Biochemist: The target is prefoldin subunit 6: MTALQAKLQAASSEYSKLQLEMSTIVEARQRLDAQHSENELVNAEFTKLTSENTVYKQIGPVLVKQEQDDAKKDVKSRLEFIASEIKRVEAQLQDVQARSDKKKQEVRRVLPVP

The starting nanobody, numbered sequentially, is: QVQLVESGGGLVQAGASLRLSCAASGSTSGMIVIGMGWYRQAPGKQRELVAAIETSTGKTNYADSVKGRFTISRDRAKNMVYLQMNSLKPEDTAVYYCNFPNGIGSYVIESWGQGTQVTVSS

Structure prediction before any mutation:
């Protein structure tokens, strides 16, 4: 009885830790989505730029004048980086989900119910 | 994006008054409107701030050379910004530009009009 109780407690504890890890990964995914959406808006506005516009980048407390073509390139490069980070985080989520499902099955195997 | 058209410039005598208008059109969707301003540039000189009005507070700022003589105002319903210029002096002679800075993400995009000439003869 004590050995079976110890196995159930250990499996439940590991399952709980995986749920916390999954929650952390979901939060990271949400932050990347927000960053992607913001940069998509910037990219869309940059397609409308004319010679009557001047672009500055805010770096801390200062504004630094930017050439329009350089600013456009920077935003597109940032979008590509964010997209690759989203794919990496999605793979992490799939992995944690698979480990969580496996641990959930271990808990079910210990229980006496059919 | 915002498009700006200035009007109201002209040739006047010293001591006269003029009222400049700036019509703002277009969309600021997804951007934070920082404010509106008037700048001027005399031949051979750098463009300088004349007056500005901050969107969120309505606070105004004026160049020392125009304080007490010039008044910036706006009409939000008509998307207009104005510069009332009283007691004009020959040194006020310049091309006057409307300015409309907007923030988006970590960038600020300034929009400028084409300018309106003000000439003050002695």

Structural biologist: All structures and binding effects here are computed predictions, not measurements.

Biochemist: What does G105->I/I109->Y do in the binder's CDR3?

Structural biologist: G105 grazes target E38 and V42, while I109 rests against target F46, L49 and N53. Predicted binding is reduced. No reliable pose emerges; either larger side chain might crowd the interface.

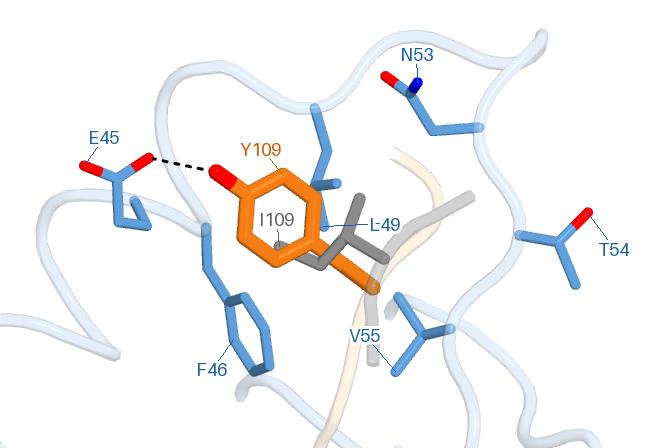
I109->Y near target F46, L49 and N53, with the old side chain gray, the new orange and target residues blue. Each close-up shows one of several predicted models, with close polar atoms joined by dashes; some don't hold up in repeat predictions, and the text doesn't count them.

Biochemist: And S106->Q/S111->Q?

Structural biologist: S106 shares a backbone hydrogen bond with target Q58; S111 brushes target E52 and N53. Predicted binding is essentially unchanged. Q106 keeps that bond, touches target K57 and hydrogen-bonds to target R78, while Q111 bonds to target N53. These polar additions may merely replace bonds to water.

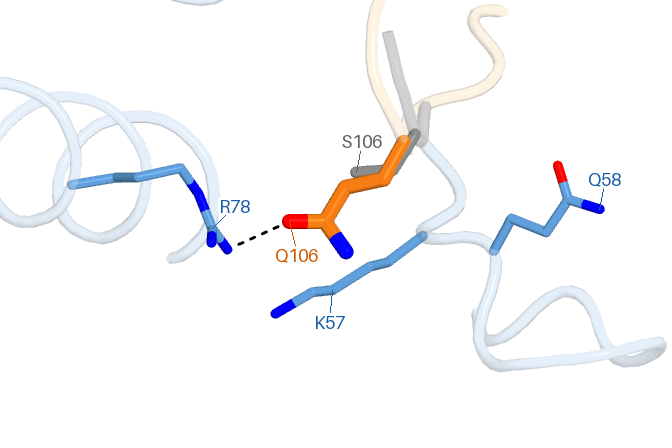
S106->Q near target K57, Q58 and R78.

Biochemist: What about S106->V/Y107->F?

Structural biologist: S106 pairs with target Q58, and Y107 nestles among target V42, F46, K57 and V75. This mutant has reduced predicted binding. Its placement is uncertain, and either valine's branching or the missing tyrosine hydroxyl could be responsible.

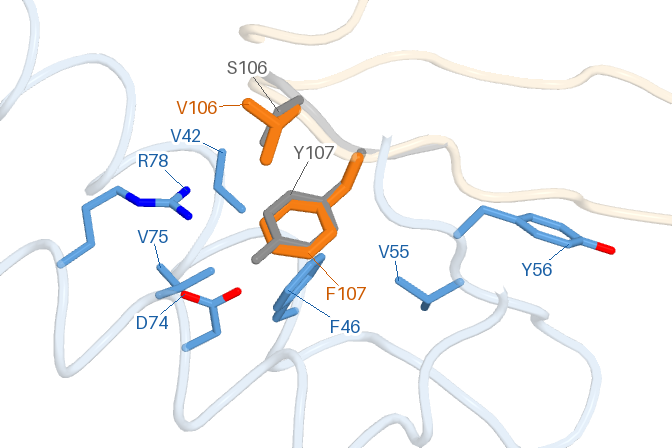
S106->V/Y107->F near target V42, F46, D74 and V75.

Biochemist: How does S106->T/I109->T fare?

Structural biologist: The serine bonds to target Q58; the isoleucine covers target F46, L49 and N53. Predicted binding is reduced, without a dependable pose. Threonine at 109 may suit that largely hydrophobic patch poorly, though neither substitution is isolated.

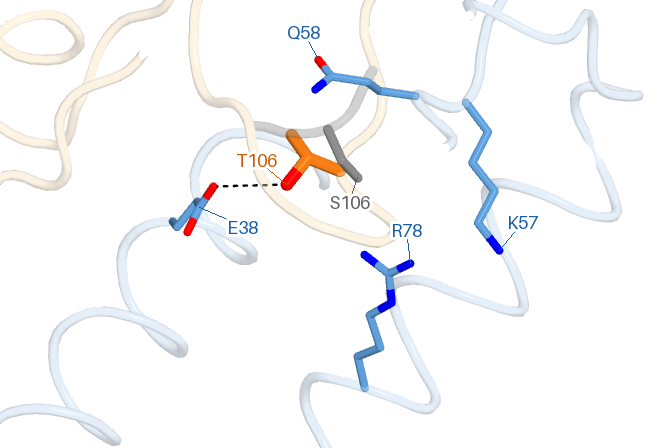
S106->T near target E38, K57, Q58 and R78.

Biochemist: And M31->L/Y107->W?

Structural biologist: M31, in CDR1, touches target E45; Y107 meets target V42, F46, K57 and V75. Predicted binding is improved, making this the best design so far. L31 still touches E45, while W107 keeps tyrosine's partners and adds target V55, Q66, A71 and D74. The larger ring probably fills the space between helices and strand better, although leucine may contribute.

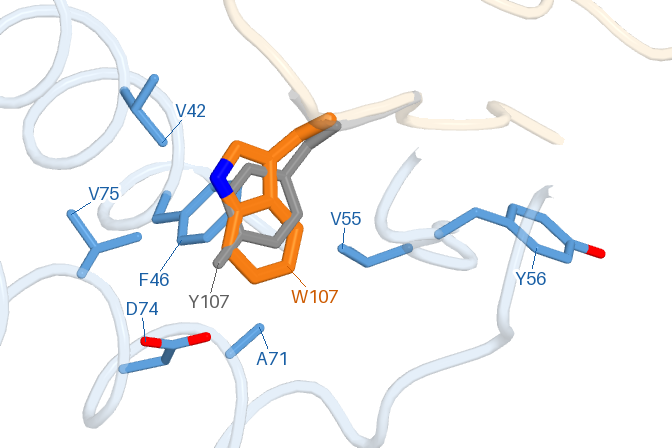
Y107->W near target V42, F46, V55, A71, D74 and V75.

Biochemist: Carrying both forward, what does I34->V do?

Structural biologist: I34, in CDR1, has no lasting target contact. Predicted binding is reduced, and no convincing pose appears. Contacts do not explain this.

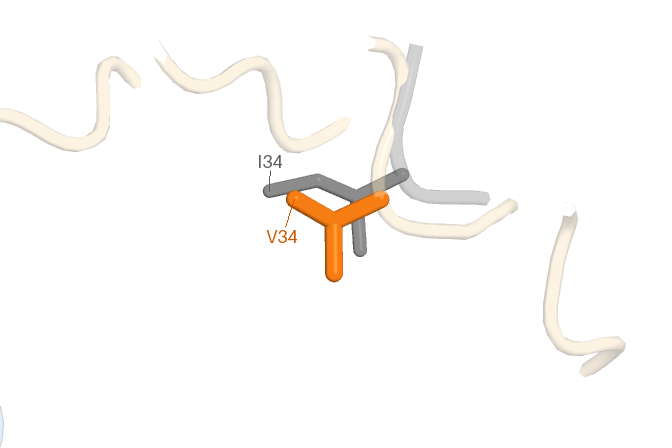
I34->V, with no target residue close enough to draw.

Biochemist: What about I104->V in CDR3?

Structural biologist: I104 lies against target L41, V42 and E45. Predicted binding stays about the same. Valine loses E45 but retains L41 and V42, suggesting those hydrophobic contacts matter more. Isoleucine stays.

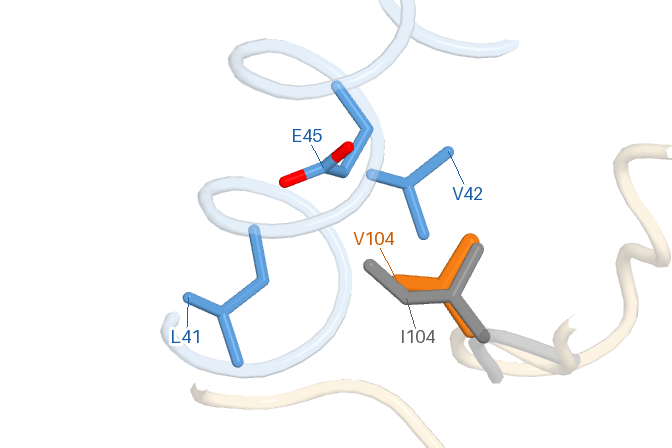
I104->V near target L41, V42 and E45.

Biochemist: And E110->T/S111->P?

Structural biologist: E110 hydrogen-bonds through its backbone to target N53 and T54, and both leans on and bonds to target Y56. S111 now bonds to N53. Predicted binding is greatly reduced, with no trustworthy pose. Proline may distort the paired backbone, or threonine may fall short of Y56.

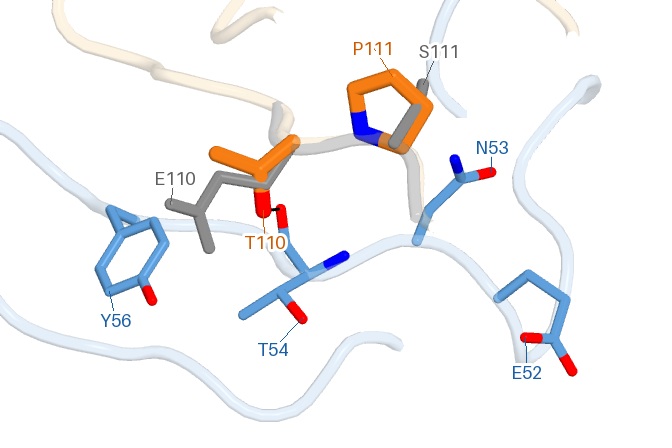
E110->T/S111->P near target E52, N53, T54 and Y56.

Biochemist: What happens with G30->S/S106->G?

Structural biologist: G30, in CDR1, has no stable target partner; S106 pairs with target Q58. Predicted binding is improved, and both substitutions are kept. S30 hydrogen-bonds to target E45, G106 preserves the backbone pairing, and binder W107 gains contact with target Y56. The new bond or glycine's flexibility could each help.

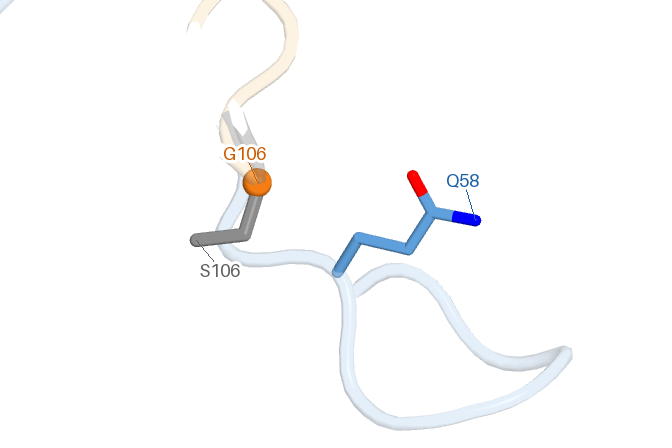
S106->G beside target Q58.

Biochemist: How does I34->V fare on this background?

Structural biologist: I34 still lacks a persistent target contact. Predicted binding is sharply reduced. Valine has none either, but binder I104 loses target E45, binder W107 loses target Y56, and binder W112 loses a backbone bond to target E52. I34 may support the binding loops from within.

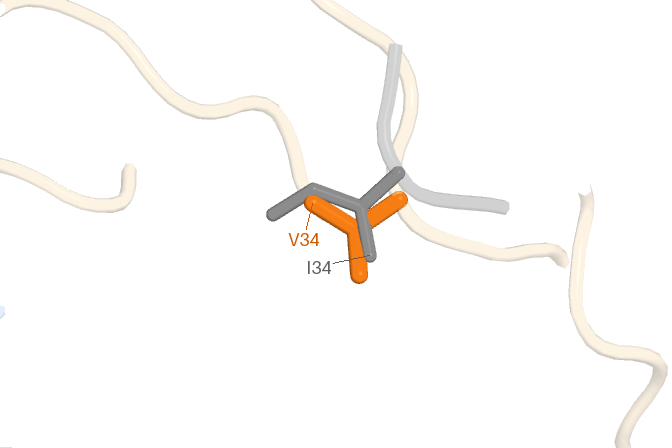
I34->V, without any target residue in drawing range.

Biochemist: And I104->L/E110->D?

Structural biologist: I104 contacts target L41, V42 and E45; E110 engages target N53, T54 and Y56. The pair greatly reduces predicted binding and leaves the pose unresolved. Both substitutions conserve chemistry, so shape or reach probably matters at one position or both.

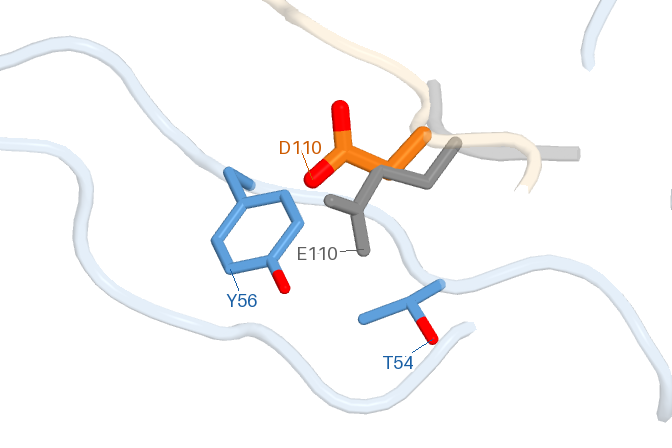
E110->D near target T54 and Y56.

Biochemist: What about I104->V/G105->L?

Structural biologist: I104 has those same partners, while G105 skims target E38, V42 and R78. Predicted binding is strongly reduced, with no reliable placement. Since valine alone is tolerated on an earlier background, leucine is the likelier cause, perhaps crowding the target helix.

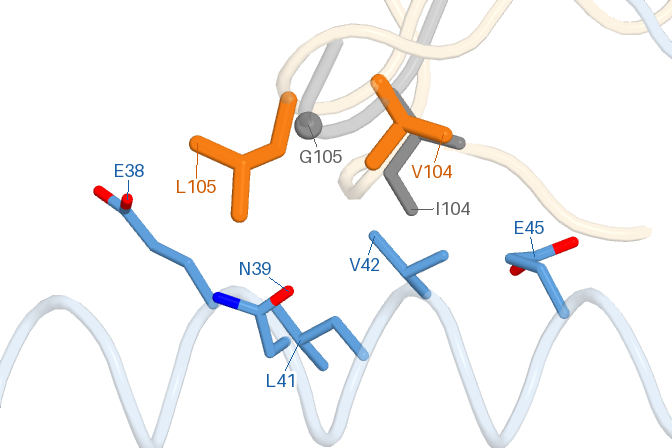
I104->V/G105->L near target E38, L41, V42 and E45.

Biochemist: What does P101->L do?

Structural biologist: P101, in CDR3, makes no sustained target contact. Predicted binding is greatly improved, and this becomes the best design so far. Leucine makes none either. Binder T28 gains a hydrogen bond to target E45, while binder W107 loses target Y56 and binder W112 loses its bond to target E52. These shifts hardly explain the gain; replacing proline may let the loop settle more favorably.

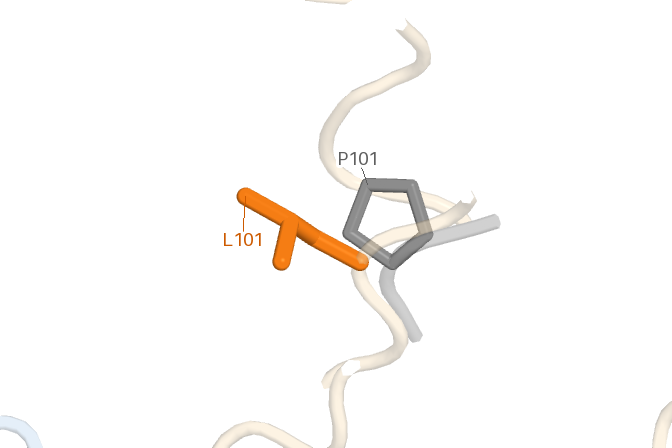
P101->L, with no target residue near enough to show.

Biochemist: And W107->K?

Structural biologist: W107 sits among target V42, F46, V55, K57, Q66, A71, D74 and V75. Predicted binding is severely reduced, and no credible pose remains. A slender, charged lysine probably cannot replace a broad ring in this largely hydrophobic pocket.

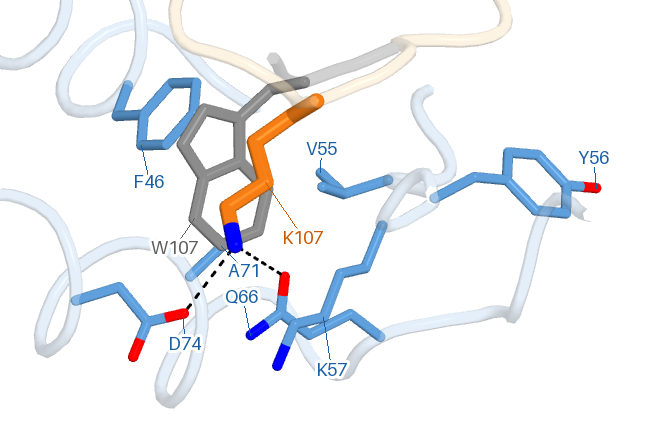
W107->K near target F46, V55, K57, A71 and D74.

Biochemist: How about G105->A/V108->L?

Structural biologist: G105 grazes target E38 and V42. V108 pairs backbones with target Y56 and touches both it and target L63. This mutant shows much reduced predicted binding. A105 presses on E38 and L108 keeps valine's contacts; binder W112 regains its bond to target E52, but binder E110 loses its bond to target N53. Added bulk at either position may shift the loop.

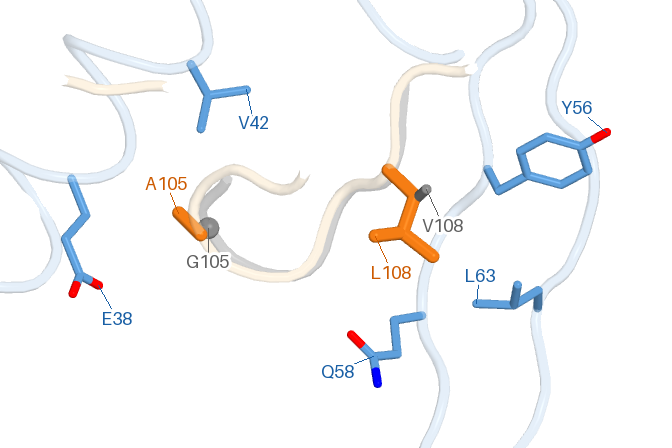
G105->A/V108->L near target E38, V42, Y56 and L63.

Biochemist: And T28->S/M36->L in CDR1?

Structural biologist: T28 hydrogen-bonds to target E45; M36 has no regular target partner. Predicted binding is effectively unchanged, so neither is adopted. Serine keeps the bond, plausibly through its own hydroxyl, and L36 gains no partner.

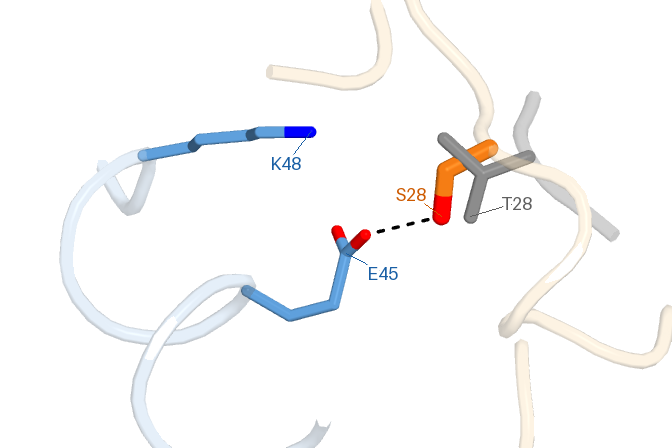
T28->S near target E45 and K48.

Biochemist: What follows from V108->N/E110->D?

Structural biologist: V108 contacts target Y56 and L63, and E110 contacts target N53, T54 and Y56. Predicted binding is greatly reduced, with the pose uncertain. Asparagine and aspartate both tend to favor strands less than the residues they replace, which could weaken backbone pairing.

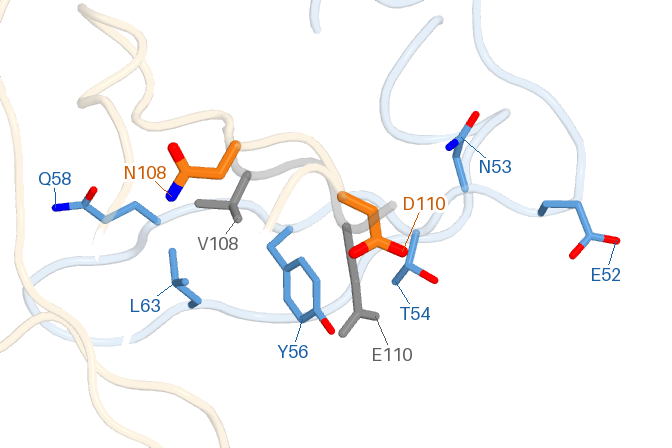
V108->N/E110->D near target N53, T54, Y56 and L63.

Biochemist: And G105->L/V108->D?

Structural biologist: G105 lightly meets target E38 and V42; V108 rests on target Y56 and L63. Predicted binding is heavily reduced, without a well-defined pose. Crowding at 105 and charge against a hydrophobic surface at 108 are both plausible causes.

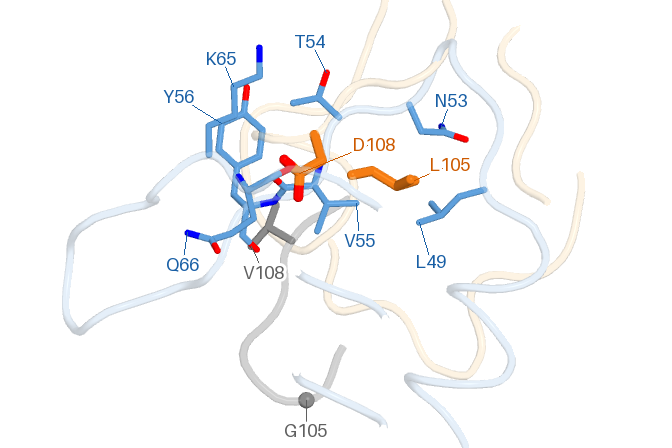
G105->L/V108->D laid onto the earlier design's pose, with target T54, V55 and Y56.

Biochemist: What about S30->Y/S111->G?

Structural biologist: S30 now touches target L41, and S111 hydrogen-bonds to target N53. Predicted binding is reduced. Y30 contacts target L41 and E45 and bonds to E45, but binder T28 and I104 lose that residue, and G111 only brushes N53. Tyrosine may displace useful contacts, or the lost serine bond may matter.

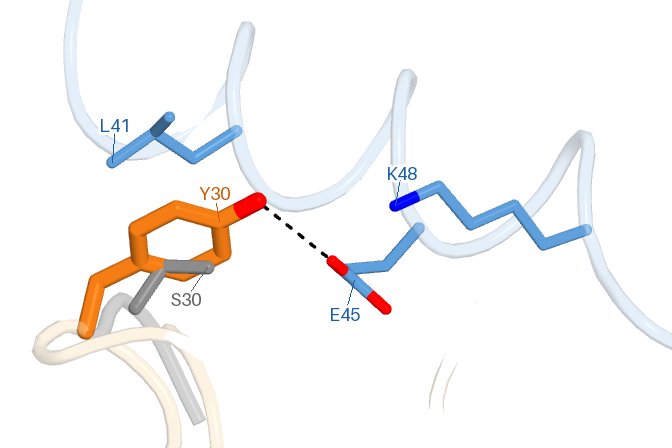
S30->Y near target L41, E45 and K48.

Biochemist: Which design is best overall?

Structural biologist: G30->S/M31->L/P101->L/S106->G/Y107->W, with predicted binding greatly improved over the start and a confidently modelled interface: QVQLVESGGGLVQAGASLRLSCAASGSTSSLIVIGMGWYRQAPGKQRELVAAIETSTGKTNYADSVKGRFTISRDRAKNMVYLQMNSLKPEDTAVYYCNFLNGIGGWVIESWGQGTQVTVSS

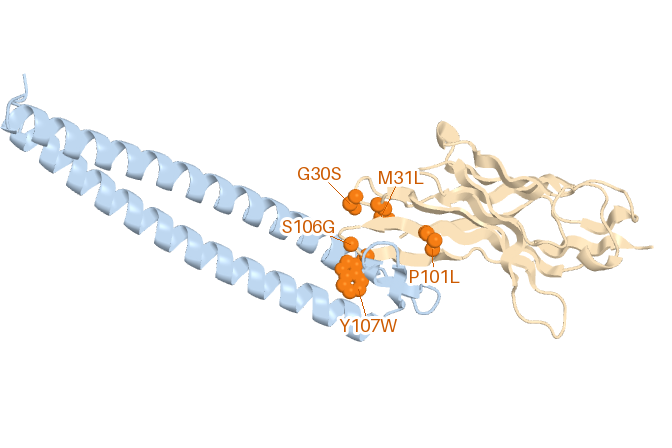
The final complex, with the target pale blue, the binder pale orange and side chains differing from the start as orange spheres.

Biochemist: What does this target want from a binder?

Structural biologist: The predictions favor a CDR3 whose backbone at 106, 108 and 110 pairs with target Q58, Y56 and T54. They favor tryptophan at binder 107 in the pocket around target F46, isoleucine or valine at 104 against target L41 and V42, and keeping hydrophobic V108 and I109 alongside polar E110 and S111. Small hydroxyl side chains in CDR1 suit the area around target L41 and E45. Away from direct contact, binder L101 and I34 are preferred.

They disfavor lysine at binder 107 and valine at 34. Judging only from paired substitutions, they also argue against anything larger than glycine at 105, branching near the backbone at 106, polar or larger residues at 108 and 109, shorter ones at 110, and proline at 111.